Researcher: The target is a TfoX N-terminal domain-containing protein from Planctomycetia: MPYDADVAALVRPFLEGQSGVEEKRMFGGVVFMLQDHMCVGVWKHWVILRLGAAAAGEALALPTIEECDITGRPMAGWVMLDPDRLDDPAELAAWVELAADFVRTLPPKPAKKKASKSRRTND

The starting minibinder is: SEEERARRRLDEIERRIRRLRRRYGPNNRALRLLRFILLGYRVQHDRAVRQGKSEEEIREFLERLERELGPEAIQEFIERHEERARRQ

Co-folded model of the target and the binder:
């Protein structure tokens, strides 16, 4: 299996129950969406965090944080961590909350458009 | 209140996990992961209380909590990890 279901079960309770959270299967893993933006992912044994470019750059100075390269190259604004290297559950909670806080700063995604954009011109 | 019932249930589950960790040892990965999962549910509960969630919404939380961290679910979680370790 391309992701560890137990790692997904570990992440899920930190996010579920919040408004706008949706869990999707993507990229051979699981992605937790927040307000239609990708927020936290699980791939293999990794927890993948969208922190944005500034916070990701700062986080990469820490020994427990790795560049996220699941696409074959580093993804700007994303990092990943191995939860087995964390001793304190509160540390994981803080990382997940940091990702959620970043995603909440993003512009709302547009509502899904109807099939015909030009249908409502000049009424 | 359902808020207080949920808090008590979380405390009961924590005590059970603590007992199991003594039995299986401090390095058991399944029990280690269960500590993380439990904290996630505590955060959910704390958030629901702060947001003024209804009694029905907190009852739904309790149902999820029991499905995922009830005694049978915990045992299945542990057994699944022991089976996986033997295969690797």
């Amino acid at each position: 299996m391309p992701y560890d279901a137990d790692v997904a079960a570990l992440v899920r309770p930190f996010l579920e129950g919040q408004s706008g959270v949706e869990e999707k299967r993507m990229f051979g893993g699981v992605v937790f969406m927040l307000q239609d933006h990708m927020c936290v992912g699980v791939w293999k044994h990794w927890v993948i965090l969208r922190l944005g470019a500034a916070a990701a750059g700062e986080a990469l100075a820490l020994p427990t944080i790795e560049e996220c390269d699941i696409t074959g190259r580093p993804m700007a604004g994303w990092v990943m961590l191995d939860p087995d290297r964390l001793d304190d559950p509160a540390e994981l909670a803080a990382w997940v909350e940091l990702a959620a806080d970043f995603v909440r700063t993003l512009p709302p995604k547009p509502a899904k458009k109807k099939a015909s954009k030009s249908r409502r011109t000049n009424d | 209140s359902e808020e207080e019932r949920a808090r008590r249930r979380l405390d009961e589950i924590e005590r059970r996990i603590r007992r199991l960790r003594r039995r299986y040892g401090p390095n058991n990965r399944a029990l280690r992961l269960l500590r993380f999962i439990l904290l996630g549910y505590r955060v959910q509960h704390d958030r629901a209380v702060r947001q003024g969630k209804s009694e029905e919404e907190i009852r739904e939380f309790l149902e999820r909590l029991e499905r995922e961290l009830g005694p049978e679910a915990i045992q299945e979680f542990i057994e699944r990890h022991e089976e996986r370790a033997r295969r690797q």

Modeller: However plausible they look, all structures and binding effects here are predictions, not measurements.

Researcher: Up, down or flat: how do the binder edits F36V and F77I affect binding?

Modeller: Far down, in the prediction, with no reliable bound structure. In the starting binder, F36 on helix 2 nestles against the target's L10, L86, D88, P89 and L92, while F77 on helix 4 rests on target D6. Valine may be too small for that mostly hydrophobic patch, but either edit could be responsible.

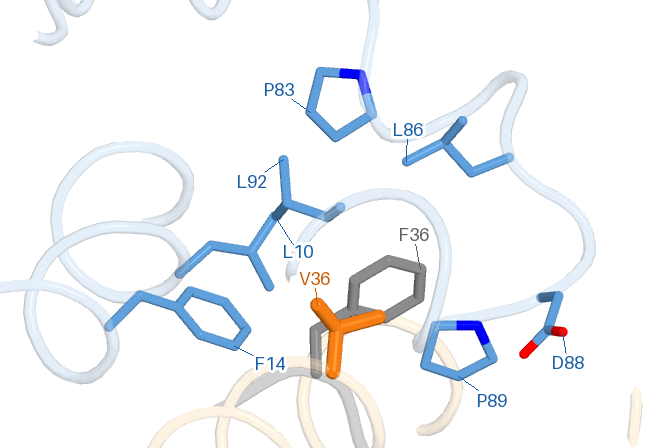
F36V near target L10, L86, P89 and L92, with the old side chain gray, the new one orange and target residues blue. Each close-up shows one of several predicted models, with close polar atoms joined by dashes; some don't hold up in repeat predictions, and the text doesn't count them.

Researcher: Do R29Y and F77T strengthen or weaken the complex?

Modeller: They are predicted to weaken it greatly, leaving its arrangement uncertain. R29 on helix 2 forms salt bridges with target D4 and D84, which neutral tyrosine cannot replace. Threonine also removes the ring lying against target D6.

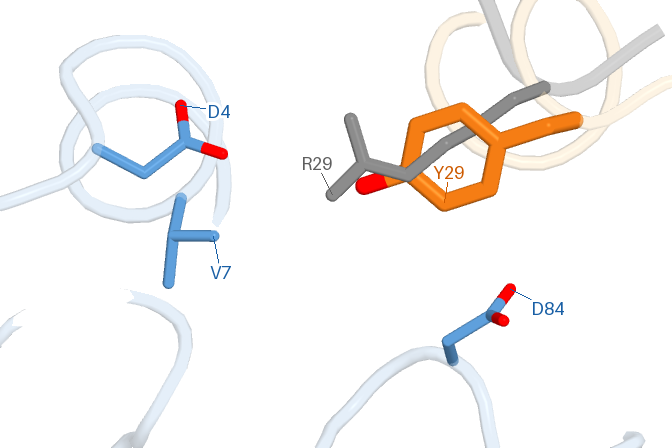
R29Y with target D4, V7 and D84.

Researcher: So if I introduce R29N and R84Q, does binding go down?

Modeller: Yes, predicted binding drops steeply, and no dependable placement emerges. The binder's R84 on helix 4 pairs with target D4 and D6. Losing it along with R29 probably leaves this acidic patch short of positive partners.

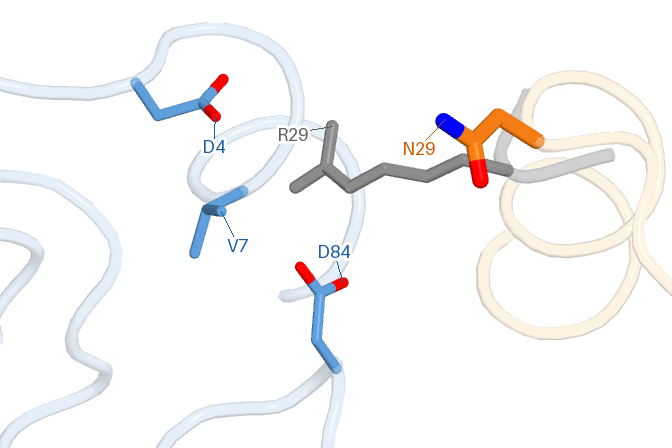
R29N beside target D4, V7 and D84.

Researcher: How do E2M and H81Q compare with the incumbent, still the starting design?

Modeller: They are predicted to outperform it, and both carry forward. On helix 4, glutamine keeps histidine's hydrogen bond to target D6 but loses its packing there. Position 2 on helix 1 has no lasting target contact either way, so the contacts don't explain the gain.

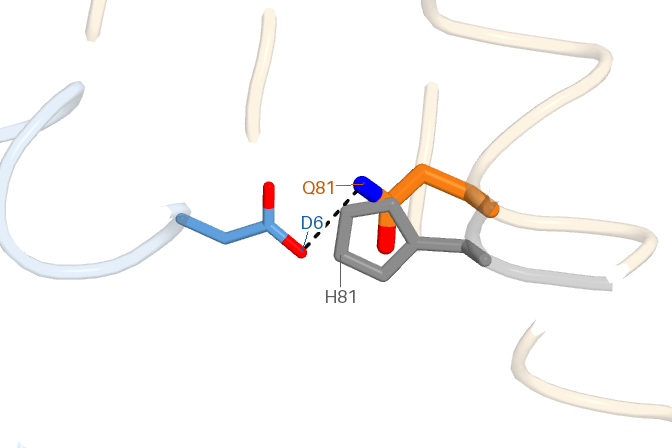
H81Q next to target D6.

Researcher: What impact do Y41W and R80Y have on binding strength?

Modeller: Expected strength decreases sharply, without a trustworthy complex. Y41 on helix 2 lies against target P13, where tryptophan may be too bulky. R80 on helix 4 only grazes target D6 in this incumbent, though removing its charge could still matter.

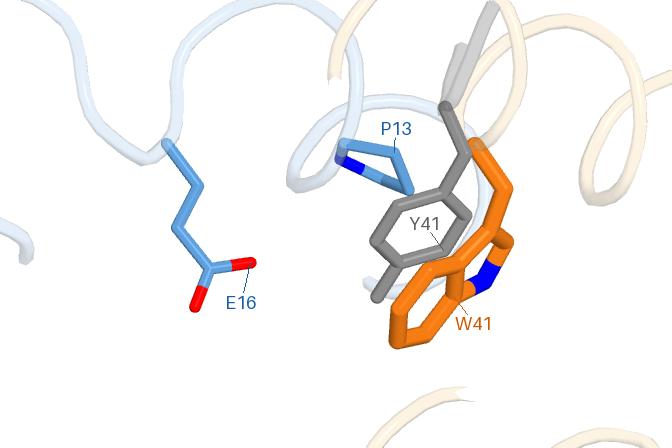
Y41W with target P13 and E16.

Researcher: Verdict on L39A and V43K?

Modeller: Detrimental in the model. Both sit on helix 2. Leucine covers target F14, P89 and A90, whereas alanine reaches only P89. Lysine still touches target F14, as valine does, but brings a charge to a nonpolar surface. Either change plausibly spoils the hydrophobic fit.

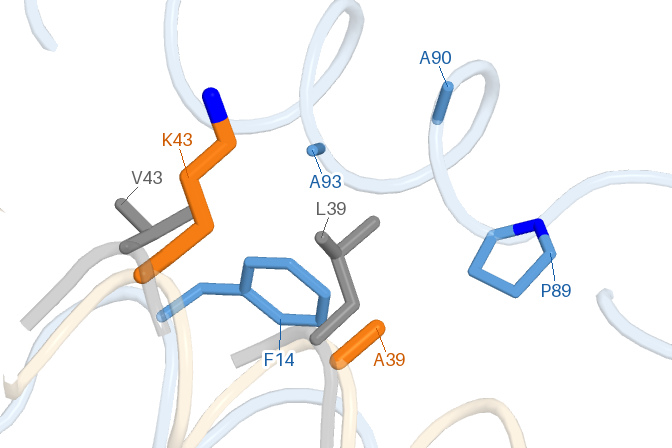
L39A and V43K near target F14, P89, A90 and A93.

Researcher: Up, down or flat for F77E and Q81R?

Modeller: Far down, as computed, with the binder's position unresolved. In the incumbent, F77 brushes target D6 and Q81 hydrogen-bonds to it. Glutamate could repel that aspartate, and arginine, despite its suitable charge, may not fit where glutamine does.

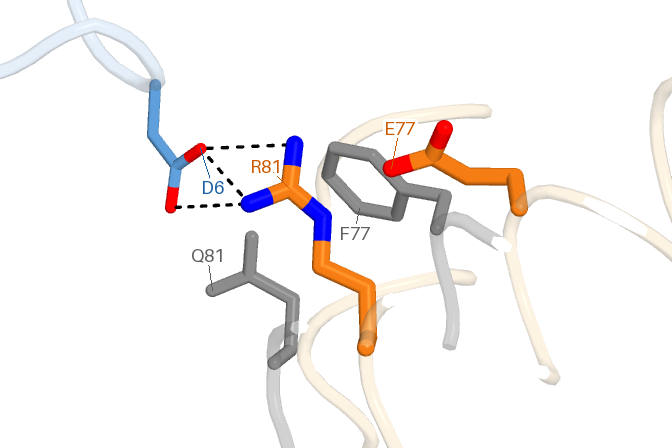
Q81R and F77E around target D6.

Researcher: Do E3R and F36I strengthen or weaken the complex?

Modeller: They strengthen the predicted complex and join the incumbent. Isoleucine keeps target L10, P89 and L92, trading L86 and D88 for F14, and binder R29 gains packing against target D84. So an aromatic ring is unnecessary at 36, and the earlier valine may have been too short or hurt by its companion edit. Position 3 on helix 1 makes no stable contact before or after, though arginine's charge might suit an acidic target. Neither edit earns sole credit.

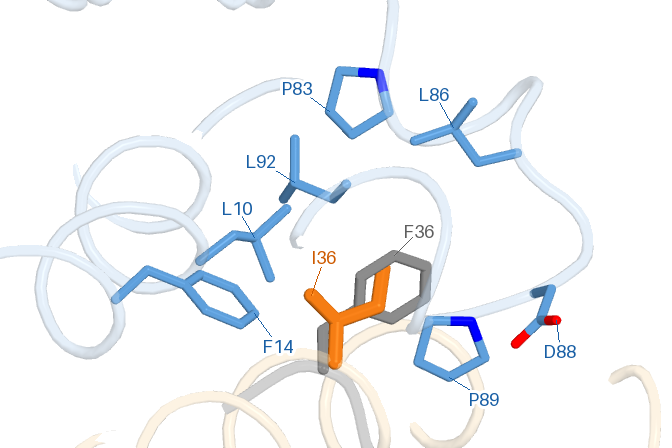
F36I among target L10, F14, L86, P89 and L92.

Researcher: If I introduce R35Q and Q81S, does binding go down?

Modeller: Yes, it is predicted to drop heavily, with no convincing bound arrangement. R35 on helix 2 leans on target P89, and Q81 hydrogen-bonds to target D6. Both replacements are shorter and may fail to reach their partners.

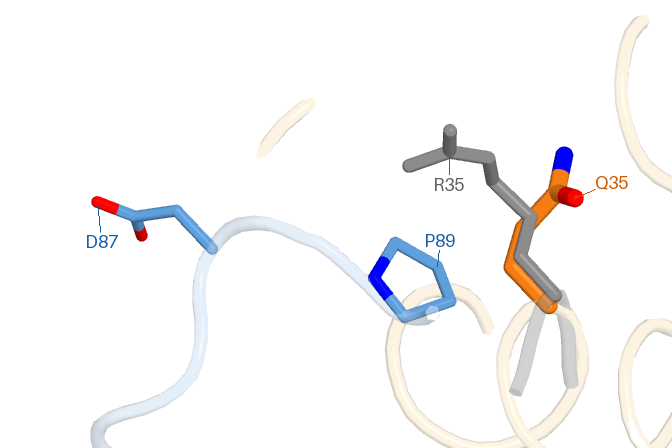
R35Q near target D87 and P89.

Researcher: Evaluate G40M and R64N against the incumbent.

Modeller: They probably underperform it by far, and the model cannot place the binder reliably. G40 on helix 2 skims target P13 and F14, so methionine might crowd the surface. Asparagine meanwhile cannot keep the salt bridge from R64, on helix 3, to target E16.

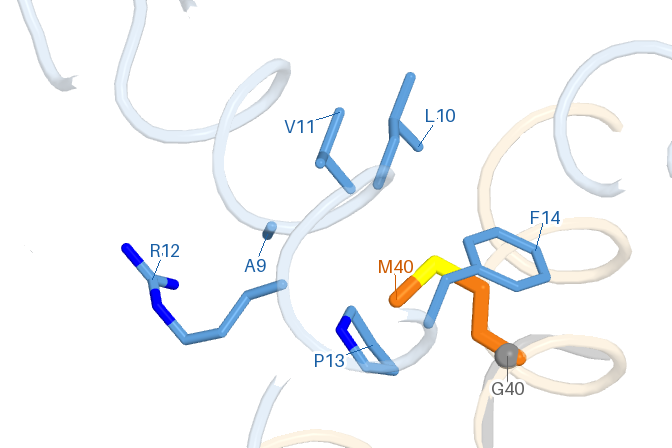
G40M laid onto the earlier design's pose, with target L10, P13 and F14.

Researcher: What is the impact of R64F and F77Q?

Modeller: Predicted binding strength decreases greatly, and the new contacts are unknown because the placement is doubtful. Phenylalanine removes the charge that pairs with target E16, and glutamine removes the ring resting on target D6. Both positions have now changed in several losing variants, but never alone.

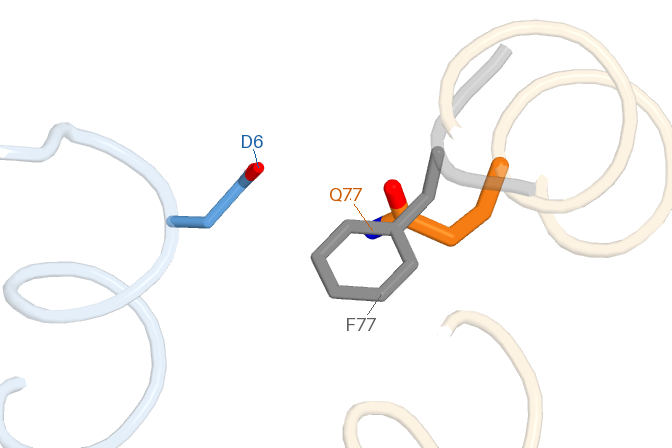
F77Q beside target D6.

Researcher: Verdict on L33R and E68S?

Modeller: Beneficial, by prediction, and the incumbent takes both. At 33 on helix 2, arginine retains leucine's packing on target L10 and adds salt bridges to target D4 and D84, although binder I36 loses target L92. A long nonpolar stem with a positive tip seems suited to this border between hydrophobic and acidic surfaces. Position 68 on helix 3 has no persistent contact either way, but its edit may contribute.

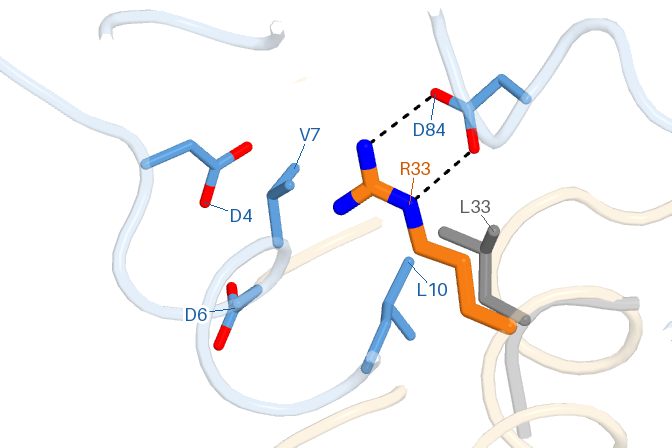
L33R with target D4, L10 and D84.

Researcher: Up, down or flat with R33E and Y41V?

Modeller: Far down in the prediction, with no credible complex. Glutamate would put a negative charge where arginine pairs with target D4 and D84, inviting repulsion. Valine also offers target P13 much less surface than tyrosine does.

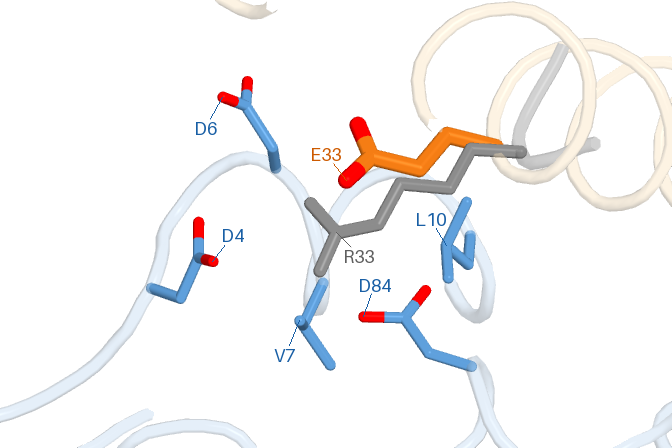
R33E laid onto the earlier design's pose, near target D4, L10 and D84.

Researcher: Do Q44L and R84D strengthen or weaken the complex?

Modeller: They weaken it greatly in the model. Q44 on helix 2 hydrogen-bonds to target E16 and the backbone of P13, whereas leucine only grazes them. At binder position 84, salt bridges to target D4 and D6 give way to a negative charge near D6. Binder I36 regains target L92, but Y41 loses its packing on target P13. Lost polar pairing and repulsion are likely causes.

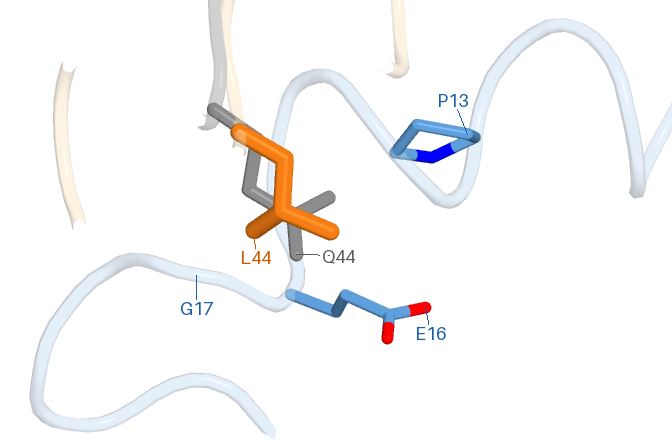
Q44L with target P13, E16 and G17.

Researcher: So with R35Y and F77D, does binding go down?

Modeller: Yes, predicted binding drops. Tyrosine scarcely meets target P89, where arginine packs, and aspartate replaces the ring against target D6 with a probably repulsive charge. The binder's arginines also rearrange: R33 gives up target D4 for contacts with D6, R32 shifts a hydrogen bond from the backbone of target D84 to that of P83, and R29 loses packing on D84.

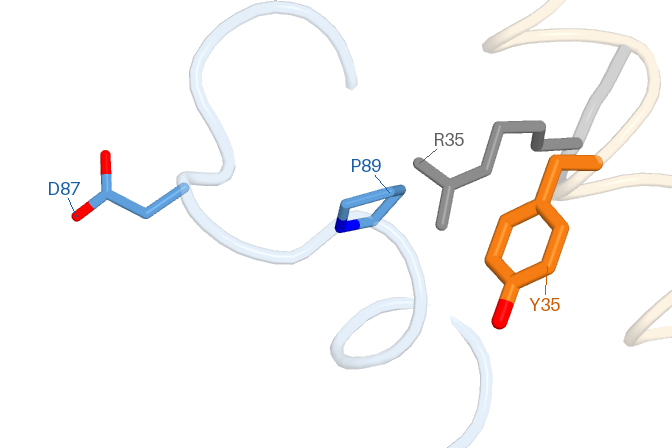
R35Y beside target D87 and P89.

Researcher: How do R64H and R80L compare with the incumbent?

Modeller: They probably fall far short of it. Histidine hardly reaches target E16, and leucine has no regular target contact, so the salt bridges from R64 to E16 and from R80 to target D6 vanish. Binder Q44 gains packing on target P13, but R33 and R84 lose target D4, and F77 loses its packing on D6. The damage appears to spread across the acidic patch.

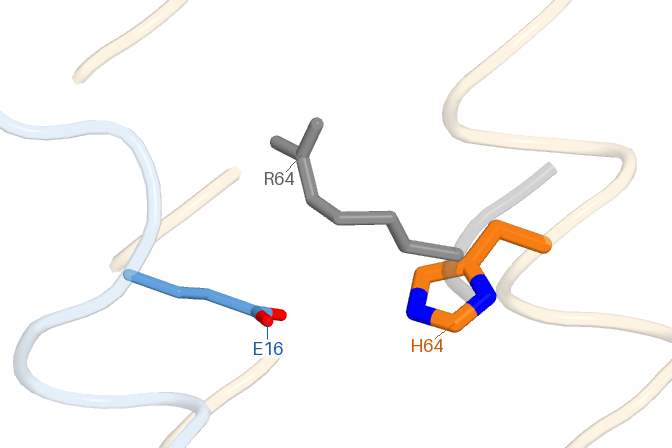
R64H next to target E16.

Researcher: Which design is best overall?

Modeller: The incumbent carrying E2M, E3R, L33R, F36I, E68S and H81Q. It is predicted to bind far better than the start, with a confidently modelled interface. Its sequence is: SMRERARRRLDEIERRIRRLRRRYGPNNRALRRLRIILLGYRVQHDRAVRQGKSEEEIREFLERLERSLGPEAIQEFIERQEERARRQ

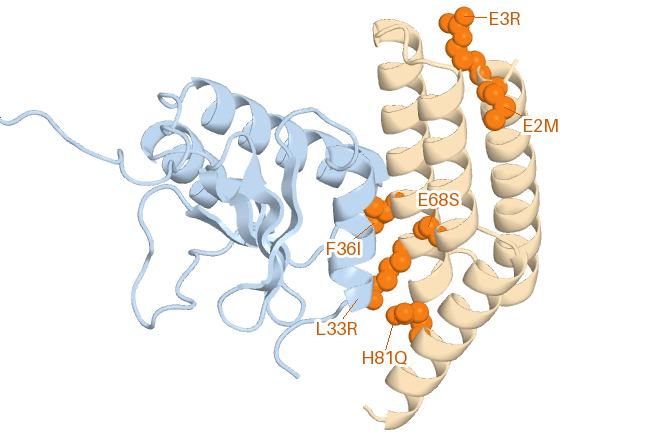
The whole final complex, target pale blue and binder pale orange, with side chains that differ from the start as orange spheres.

Researcher: What does this target want from a binder?

Modeller: The predictions favor a hydrophobic face on helix 2 bordered by positive and polar side chains, though paired edits leave each position's share uncertain. Binder I36, I37, L39, Y41 and V43 cover the target's L10, P13, F14, P89 and A90, with R35 also leaning on P89.

Around that face, they favor arginines at binder positions 29, 33, 80 and 84 for the target's D4, D6 and D84, and at 64 for its E16. Binder R32 and Q44 supply hydrogen bonds to the target backbone, while Q81 and F77 meet target D6.

They disfavor acidic residues facing the target's aspartates, removing the salt-bridging arginines, stripping the hydrophobic face down to small side chains and, more tentatively, adding bulk at binder position 40.